Engineer: The target is a DUF3343 domain-containing protein from Actinomycetota.

Target sequence: MLFKSGWRNQQTKENLVQDYSVVTFYSTHHALKAEKVLKKEVEILVVPVPRSISANCGIALKFPTSEAKKTEEILARNRVAFEGIFPWPNG

Starting nanobody: QVQLQESGGGLVQAGGSLRLTCALSERTSDIHVLGWFRQPPGKEREFVASLWWDLDLTHYTDSVKGRFTISRDNAENTLYLQMNSLKTEDTAVYYCAALTRPFILRPDNADYWGQGTQVTVSS

Computed backbone of the complex, before any changes:
Amino acid sequence: MLFKSGWRNQQTKENLVQDYSVVTFYSTHHALKAEKVLKKEVEILVVPVPRSISANCGIALKFPTSEAKKTEEILARNRVAFEGIFPWPNG
Amino acid sequence: QVQLQESGGGLVQAGGSLRLTCALSERTSDIHVLGWFRQPPGKEREFVASLWWDLDLTHYTDSVKGRFTISRDNAENTLYLQMNSLKTEDTAVYYCAALTRPFILRPDNADYWGQGTQVTVSS
Repeated sequence: MLFKSGWRNQQTKENLVQDYSVVTFYSTHHALKAEKVLKKEVEILVVPVPRSISANCGIALKFPTSEAKKTEEILARNRVAFEGIFPWPNG
Repeated sequence: QVQLQESGGGLVQAGGSLRLTCALSERTSDIHVLGWFRQPPGKEREFVASLWWDLDLTHYTDSVKGRFTISRDNAENTLYLQMNSLKTEDTAVYYCAALTRPFILRPDNADYWGQGTQVTVSS
């Protein structure tokens, strides 16, 4: 990228907009195991399950949607069961 | 076996609108997510939009947000893509796809595909 003299005071510096997803779980145990195996490879955050989604466990893991395939593969490889993966409401 | 059939493609001027339709041959309770992909000339198939069938959840690729709307008619077993403010870069073969798991729909995980409908946007 070329040097952008003066533009730091402008909205022309692109704000990176990133879609997020959440993975939901059958129990708190599943969620904590998932967090342990994912945190070293995927940017995750523990969040409450959004009200638009029904889940058996009230906590979920939020991550960038671009990481959804990787997240699914890591959970499968570590034999961590999960209920589903849904878009995070960007409200 | 679920069959997906797209229709509504065609030639349209930039700035115009089209509505794509995807008819499902039968309803099955195991379909969780439906969506649209497109393949521009000489490029790989790319995600456009998805809809969780039983939830009020949709997802769009950034380049179509605010211009495209995915929707469904449960009684008719039909998925729609309303495409407004069309641009020449929207030119592609559009594919309907379905996924039998409640996951993010991707080209590599879709369980059913339609045959595609051509959308051509002229300047």

Analyst: All structures and changes in binding discussed here are computed, and none is confirmed by measurement.

Engineer: What does R106Y do, numbering sequentially along the chain?

Analyst: It ranks lower, so the starting design stays. In the binder's CDR3, Arg106 rests against target Lys69 and forms a salt bridge with Glu72. Tyrosine keeps the Lys69 contact but has no charge for the bridge, which probably explains the drop. Binder Ile104 also loses contact with target Ala68.

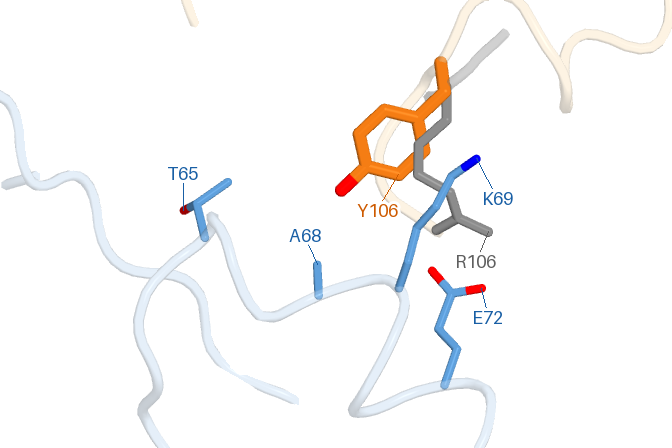
R106Y near target Lys69 and Glu72, with the old side chain gray, the new one orange and target residues blue. The close-ups each come from a single predicted structure, whose polar contacts are dashed; some don't hold up in repeat predictions, and the text doesn't count them.

Engineer: And R101S+I104N?

Analyst: The pair is predicted to be very harmful, leaving no reliable pose. In CDR3, Arg101 has no steady contact, while Ile104 sits against target Ala68, Ile85 and Phe86. Polar asparagine may suit that hydrophobic patch poorly, but the two changes cannot be separated.

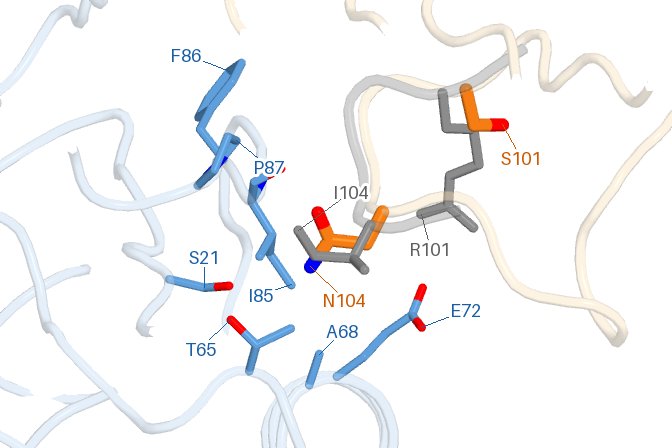
R101S+I104N laid onto the earlier pose, near target Ala68, Ile85 and Phe86.

Engineer: What about P102G?

Analyst: It ranks far worse. Binder Pro102 lies against target Phe86 and makes a backbone-to-backbone hydrogen bond with Ile85. With glycine, the complex cannot be modelled confidently. Proline's ring probably supplies both packing and the stiffness that holds CDR3 in position.

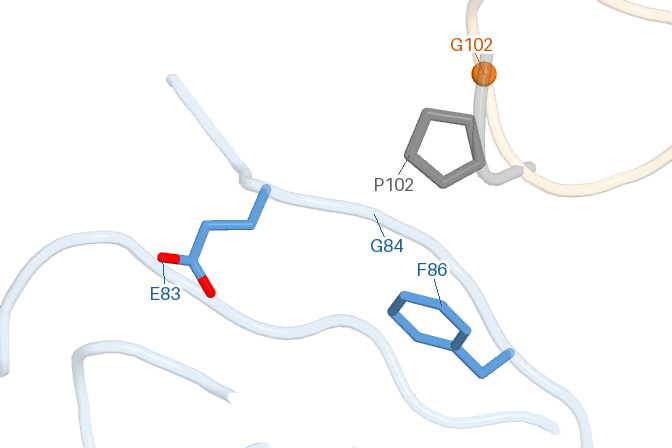
P102G laid onto the earlier pose, near target Gly84 and Phe86.

Engineer: How does F103G+R106K fare?

Analyst: The modelled interface deteriorates sharply, with no dependable placement. The changes remove the binder's Phe103 ring, which covers target Glu72, Phe82 and Gly84, and shorten the side chain that bridges to Glu72. Either could be responsible.

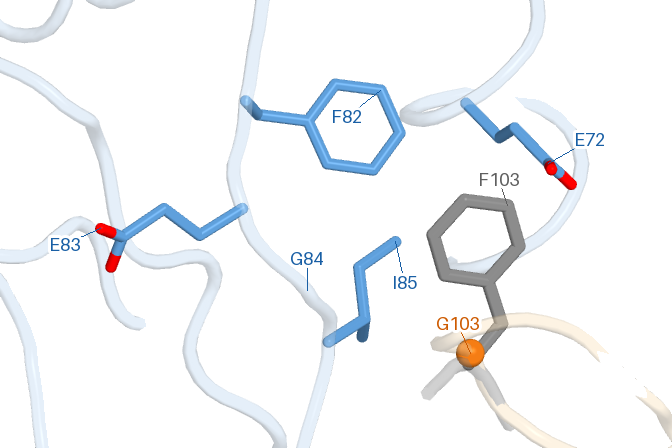
F103G laid onto the earlier pose, near target Glu72, Phe82 and Gly84.

Engineer: And L57I+R106D?

Analyst: This is predicted to weaken binding greatly, and the pose becomes uncertain. Leu57, in CDR2, contacts target Phe86 and Pro87, and isoleucine branches differently. Aspartate at 106 would face target Glu72 with a like charge. Repulsion is plausible, though neither change is isolated.

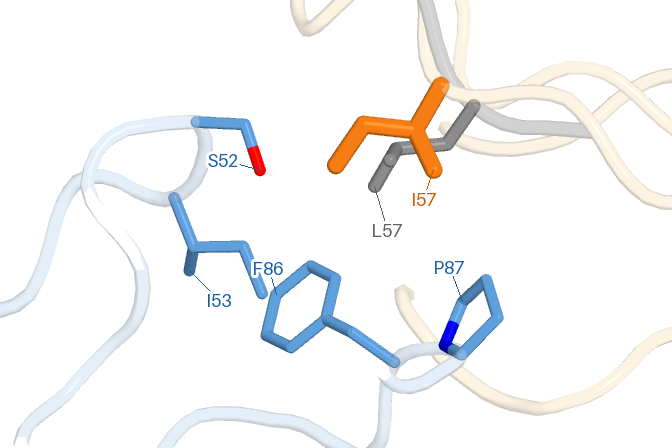
L57I near target Ile53, Phe86 and Pro87.

Engineer: What happens with H32F+D108E?

Analyst: The design ranks much lower and has no trustworthy pose. His32, in CDR1, makes no lasting target contact, whereas Asp108, in CDR3, packs and forms a salt bridge with target Lys69. Glutamate keeps the charge, so the contacts offer no obvious explanation.

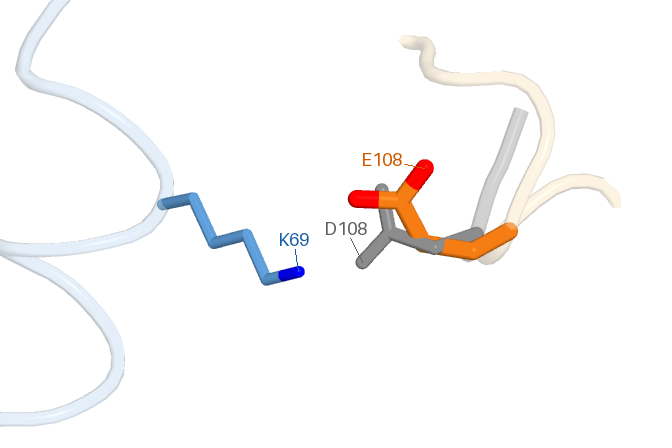
D108E beside target Lys69.

Engineer: And D108E+D111T?

Analyst: It too ranks far worse, without a credible pose. Asp111, in CDR3, has no steady contact to lose. The shared D108E suggests that glutamate's extra length is unwelcome near target Lys69, but either accompanying change could disturb the binder's loops. The starting design is still the best design so far.

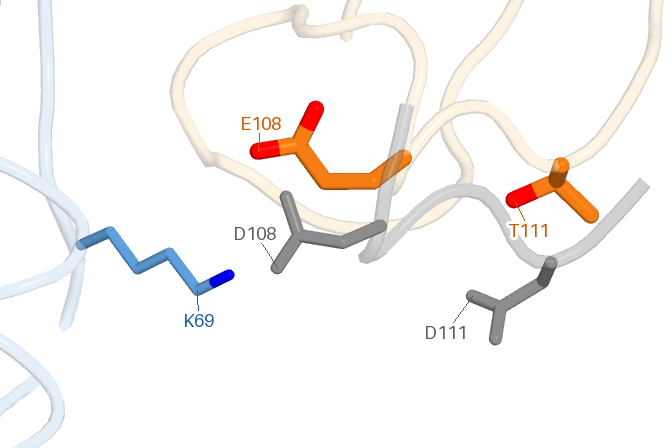
D108E+D111T, with target Lys69 drawn.

Engineer: What does T58F+F103A do?

Analyst: The modelled interface improves greatly, making this the best design so far. Position 58, in CDR2, only grazes target Pro87 before and after. Ala103 gives up the ring's packing and just brushes target Glu72 and Ile85.

The gains lie elsewhere. Binder Trp52 hydrogen-bonds to the backbone of target Ile85, Arg101 forms a salt bridge with Glu72, and Ile104 reaches Thr65. A smaller residue at 103 may let the loops settle better, but neither change can take the credit alone.

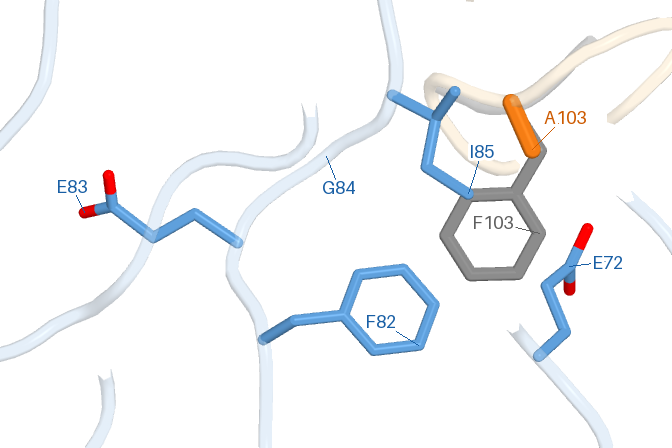
F103A near target Glu72, Phe82, Gly84 and Ile85.

Engineer: Building on that design, what about R106G+D108L?

Analyst: It is predicted to be very harmful, and no convincing pose emerges. Both binder residues lose their charges, which would remove the salt bridges from Arg106 to target Glu72 and from Asp108 to Lys69. Their separate shares are unknown.

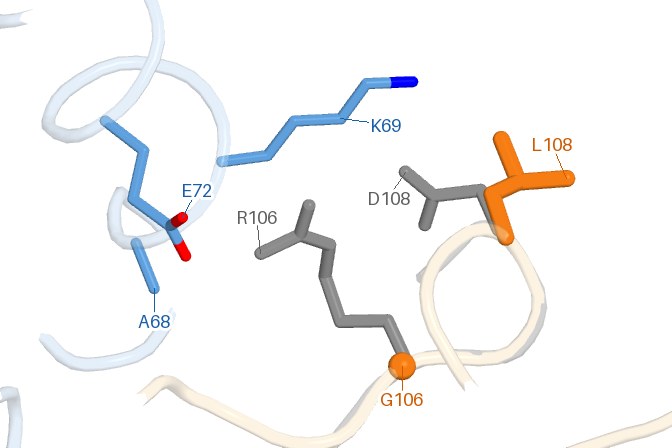
R106G+D108L laid onto the earlier pose, near target Lys69 and Glu72.

Engineer: And I104Y?

Analyst: It ranks higher and becomes the best design so far. Tyrosine keeps isoleucine's contacts with target Thr65, Ala68 and Ile85, extends to Ser21 and Pro87, and hydrogen-bonds to Ser21. A large ring with a polar tip seems to suit this mostly hydrophobic patch with a polar edge.

Binder Leu57 also reaches target Pro89, and Asp62 is no longer near the like-charged target Asp19. Less favorably, binder Asp108 loses its packing against target Lys69, and Arg106 comes close to that lysine's positive charge.

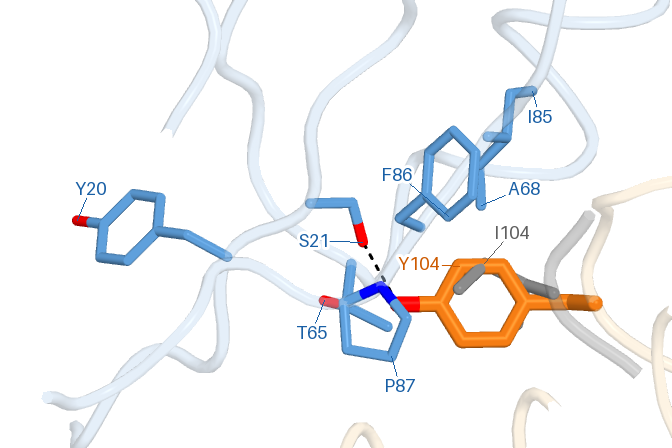
I104Y among target Ser21, Thr65, Ala68, Ile85 and Pro87.

Engineer: With Tyr104 carried forward, how does F58E do?

Analyst: It ranks far lower. Binder Phe58 hardly touches target Pro87, and glutamate finds no steady partner, yet the pose moves. Binder Trp52 loses its hydrogen bond to target Ile85, and Leu57 leaves Ile53 and Phe86. A new backbone bond from binder Ala103 to Ile85 does not compensate. Position 58 may act indirectly, by supporting CDR2.

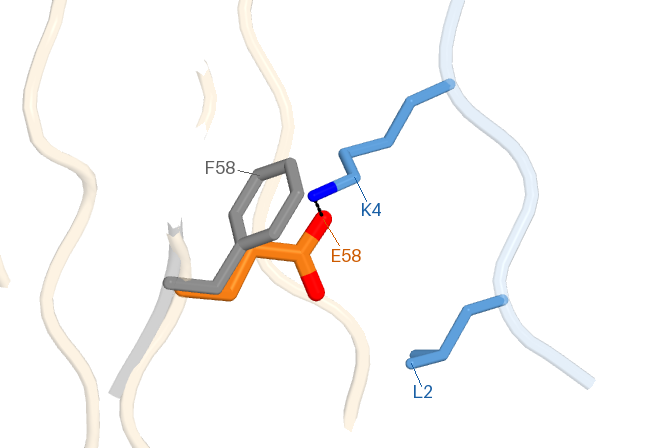
F58E with the old binder laid onto the new pose, showing target Leu2 and Lys4.

Engineer: What about L57K?

Analyst: The change is predicted to weaken binding substantially. Binder Leu57 nestles among target Ile53, Phe86, Pro87 and Pro89, and lysine retains only Pro87. A charged tip probably fits badly among these nonpolar residues.

The binder also loses the Trp52 hydrogen bond and the salt bridge from framework Lys65 to target Asp19. Binder His59 now meets target Pro87 and Ala103 bonds to the Ile85 backbone, but that is not enough.

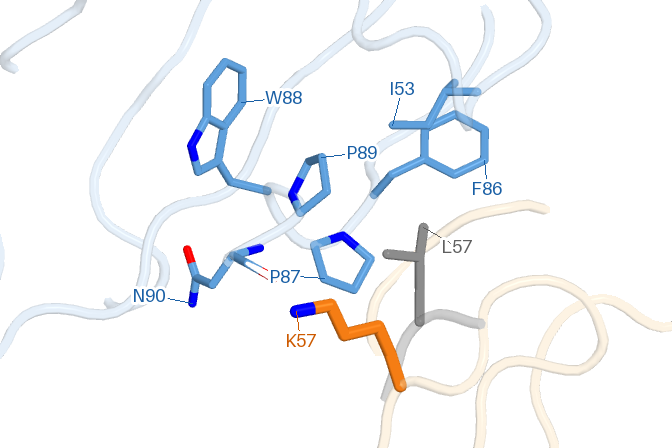
L57K near target Ile53, Phe86, Pro87 and Pro89.

Engineer: And Y104T+D108P?

Analyst: The modelled interface deteriorates severely, leaving the pose unresolved. Threonine is probably too short to replace the binder's Tyr104 between target Ser21 and Ile85. Asp108 has little contact with target Lys69 by now, but proline could distort CDR3, so either change may matter.

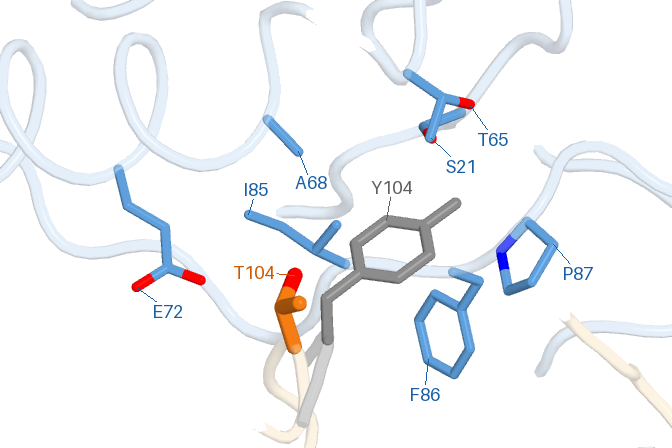
Y104T laid onto the earlier pose, near target Ser21, Ala68 and Ile85.

Engineer: How does F58I compare?

Analyst: It ranks much worse. The pose shifts, and isoleucine skims target Leu16 instead of Pro87. As with glutamate, binder Trp52 loses its hydrogen bond, Leu57 leaves target Ile53 and Phe86, and Ala103 gains the backbone bond. Binder Asp108 also approaches the like-charged target Glu73. Hydrophobicity alone seems insufficient at 58, though its sparse contacts do not show why phenylalanine is preferred.

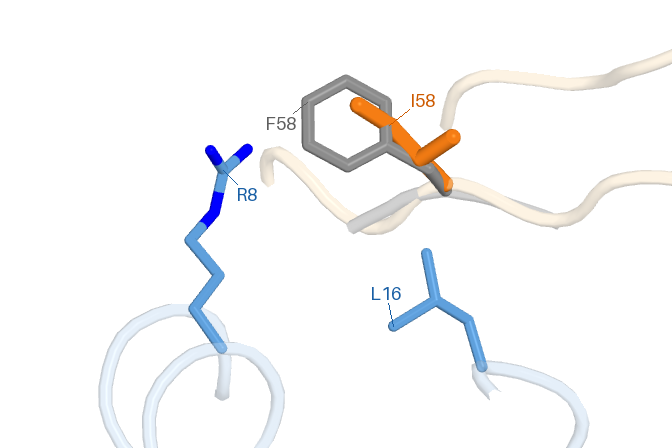
F58I with the old binder laid onto the new pose, showing target Arg8 and Leu16.

Engineer: What does Y104G do?

Analyst: It is predicted to be very harmful, with no reliable pose remaining. Glycine has no side chain to fill the target patch around Ala68, Ile85 and Pro87 or to bond with Ser21. This single change supports reading binder Tyr104 as an anchor.

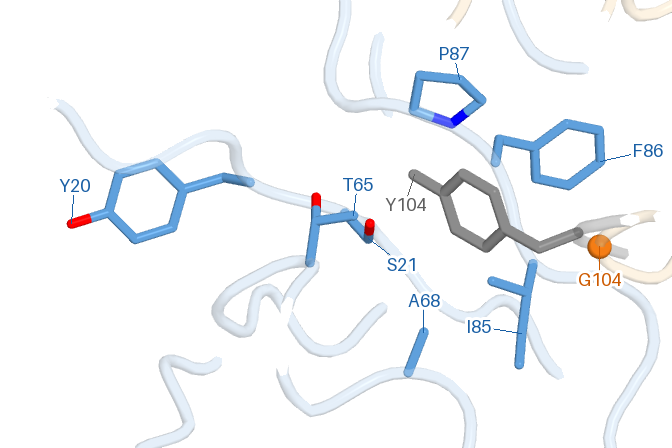
Y104G laid onto the earlier pose, near target Ser21, Ala68, Ile85 and Pro87.

Engineer: And R106K?

Analyst: It ranks far lower, and the binder cannot be placed with confidence. Lysine preserves the charge but lacks arginine's reach and flat, multiply hydrogen-bonding tip. Those features may be needed to engage target Glu72 beside the positive Lys69.

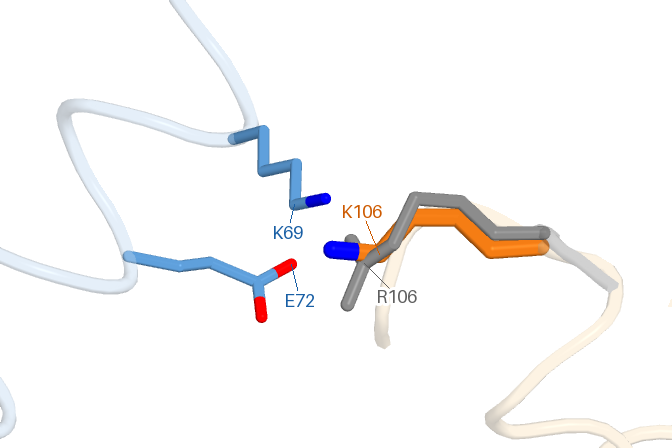
R106K laid onto the earlier pose, near target Lys69 and Glu72.

Engineer: Which design is best overall?

Analyst: The one with T58F+F103A+I104Y. It ranks far better than the start, and its predicted interface is confident.

Final sequence: QVQLQESGGGLVQAGGSLRLTCALSERTSDIHVLGWFRQPPGKEREFVASLWWDLDLFHYTDSVKGRFTISRDNAENTLYLQMNSLKTEDTAVYYCAALTRPAYLRPDNADYWGQGTQVTVSS

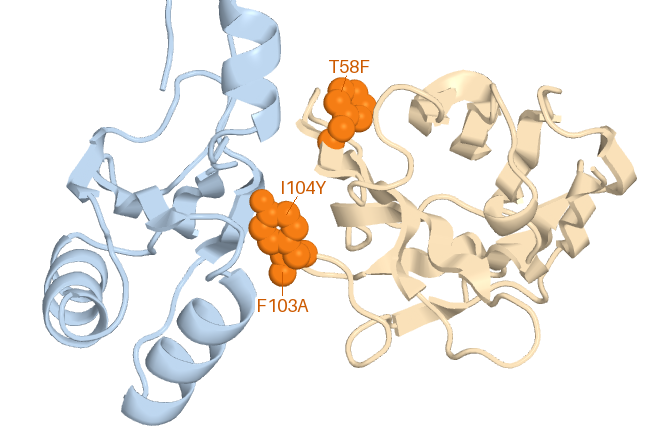
The final complex, with the target pale blue, the binder pale orange and the side chains that differ from the start as orange spheres.

Engineer: What does this target want from a binder?

Analyst: The predictions favor nonpolar packing around target Ile85, Phe86 and Pro87, supplied by binder Trp52, Leu55, Leu57 and Pro102, with Trp52 and Pro102 also hydrogen-bonding to the Ile85 backbone. They favor tyrosine at binder position 104, filling the neighboring patch and bonding to target Ser21. At the edges, binder Arg101 and Arg106 pair with target Glu72, and Lys65 pairs with Asp19.

Phenylalanine at binder position 58 and alanine at 103 are favored together, although both make little direct contact. The predictions argue against glycine at 102 or 104, lysine at 57, glutamate or isoleucine at 58, and replacing Arg106, even with lysine. Every design that alters Asp108 also ranks far lower, but always alongside another change, so its own importance remains uncertain.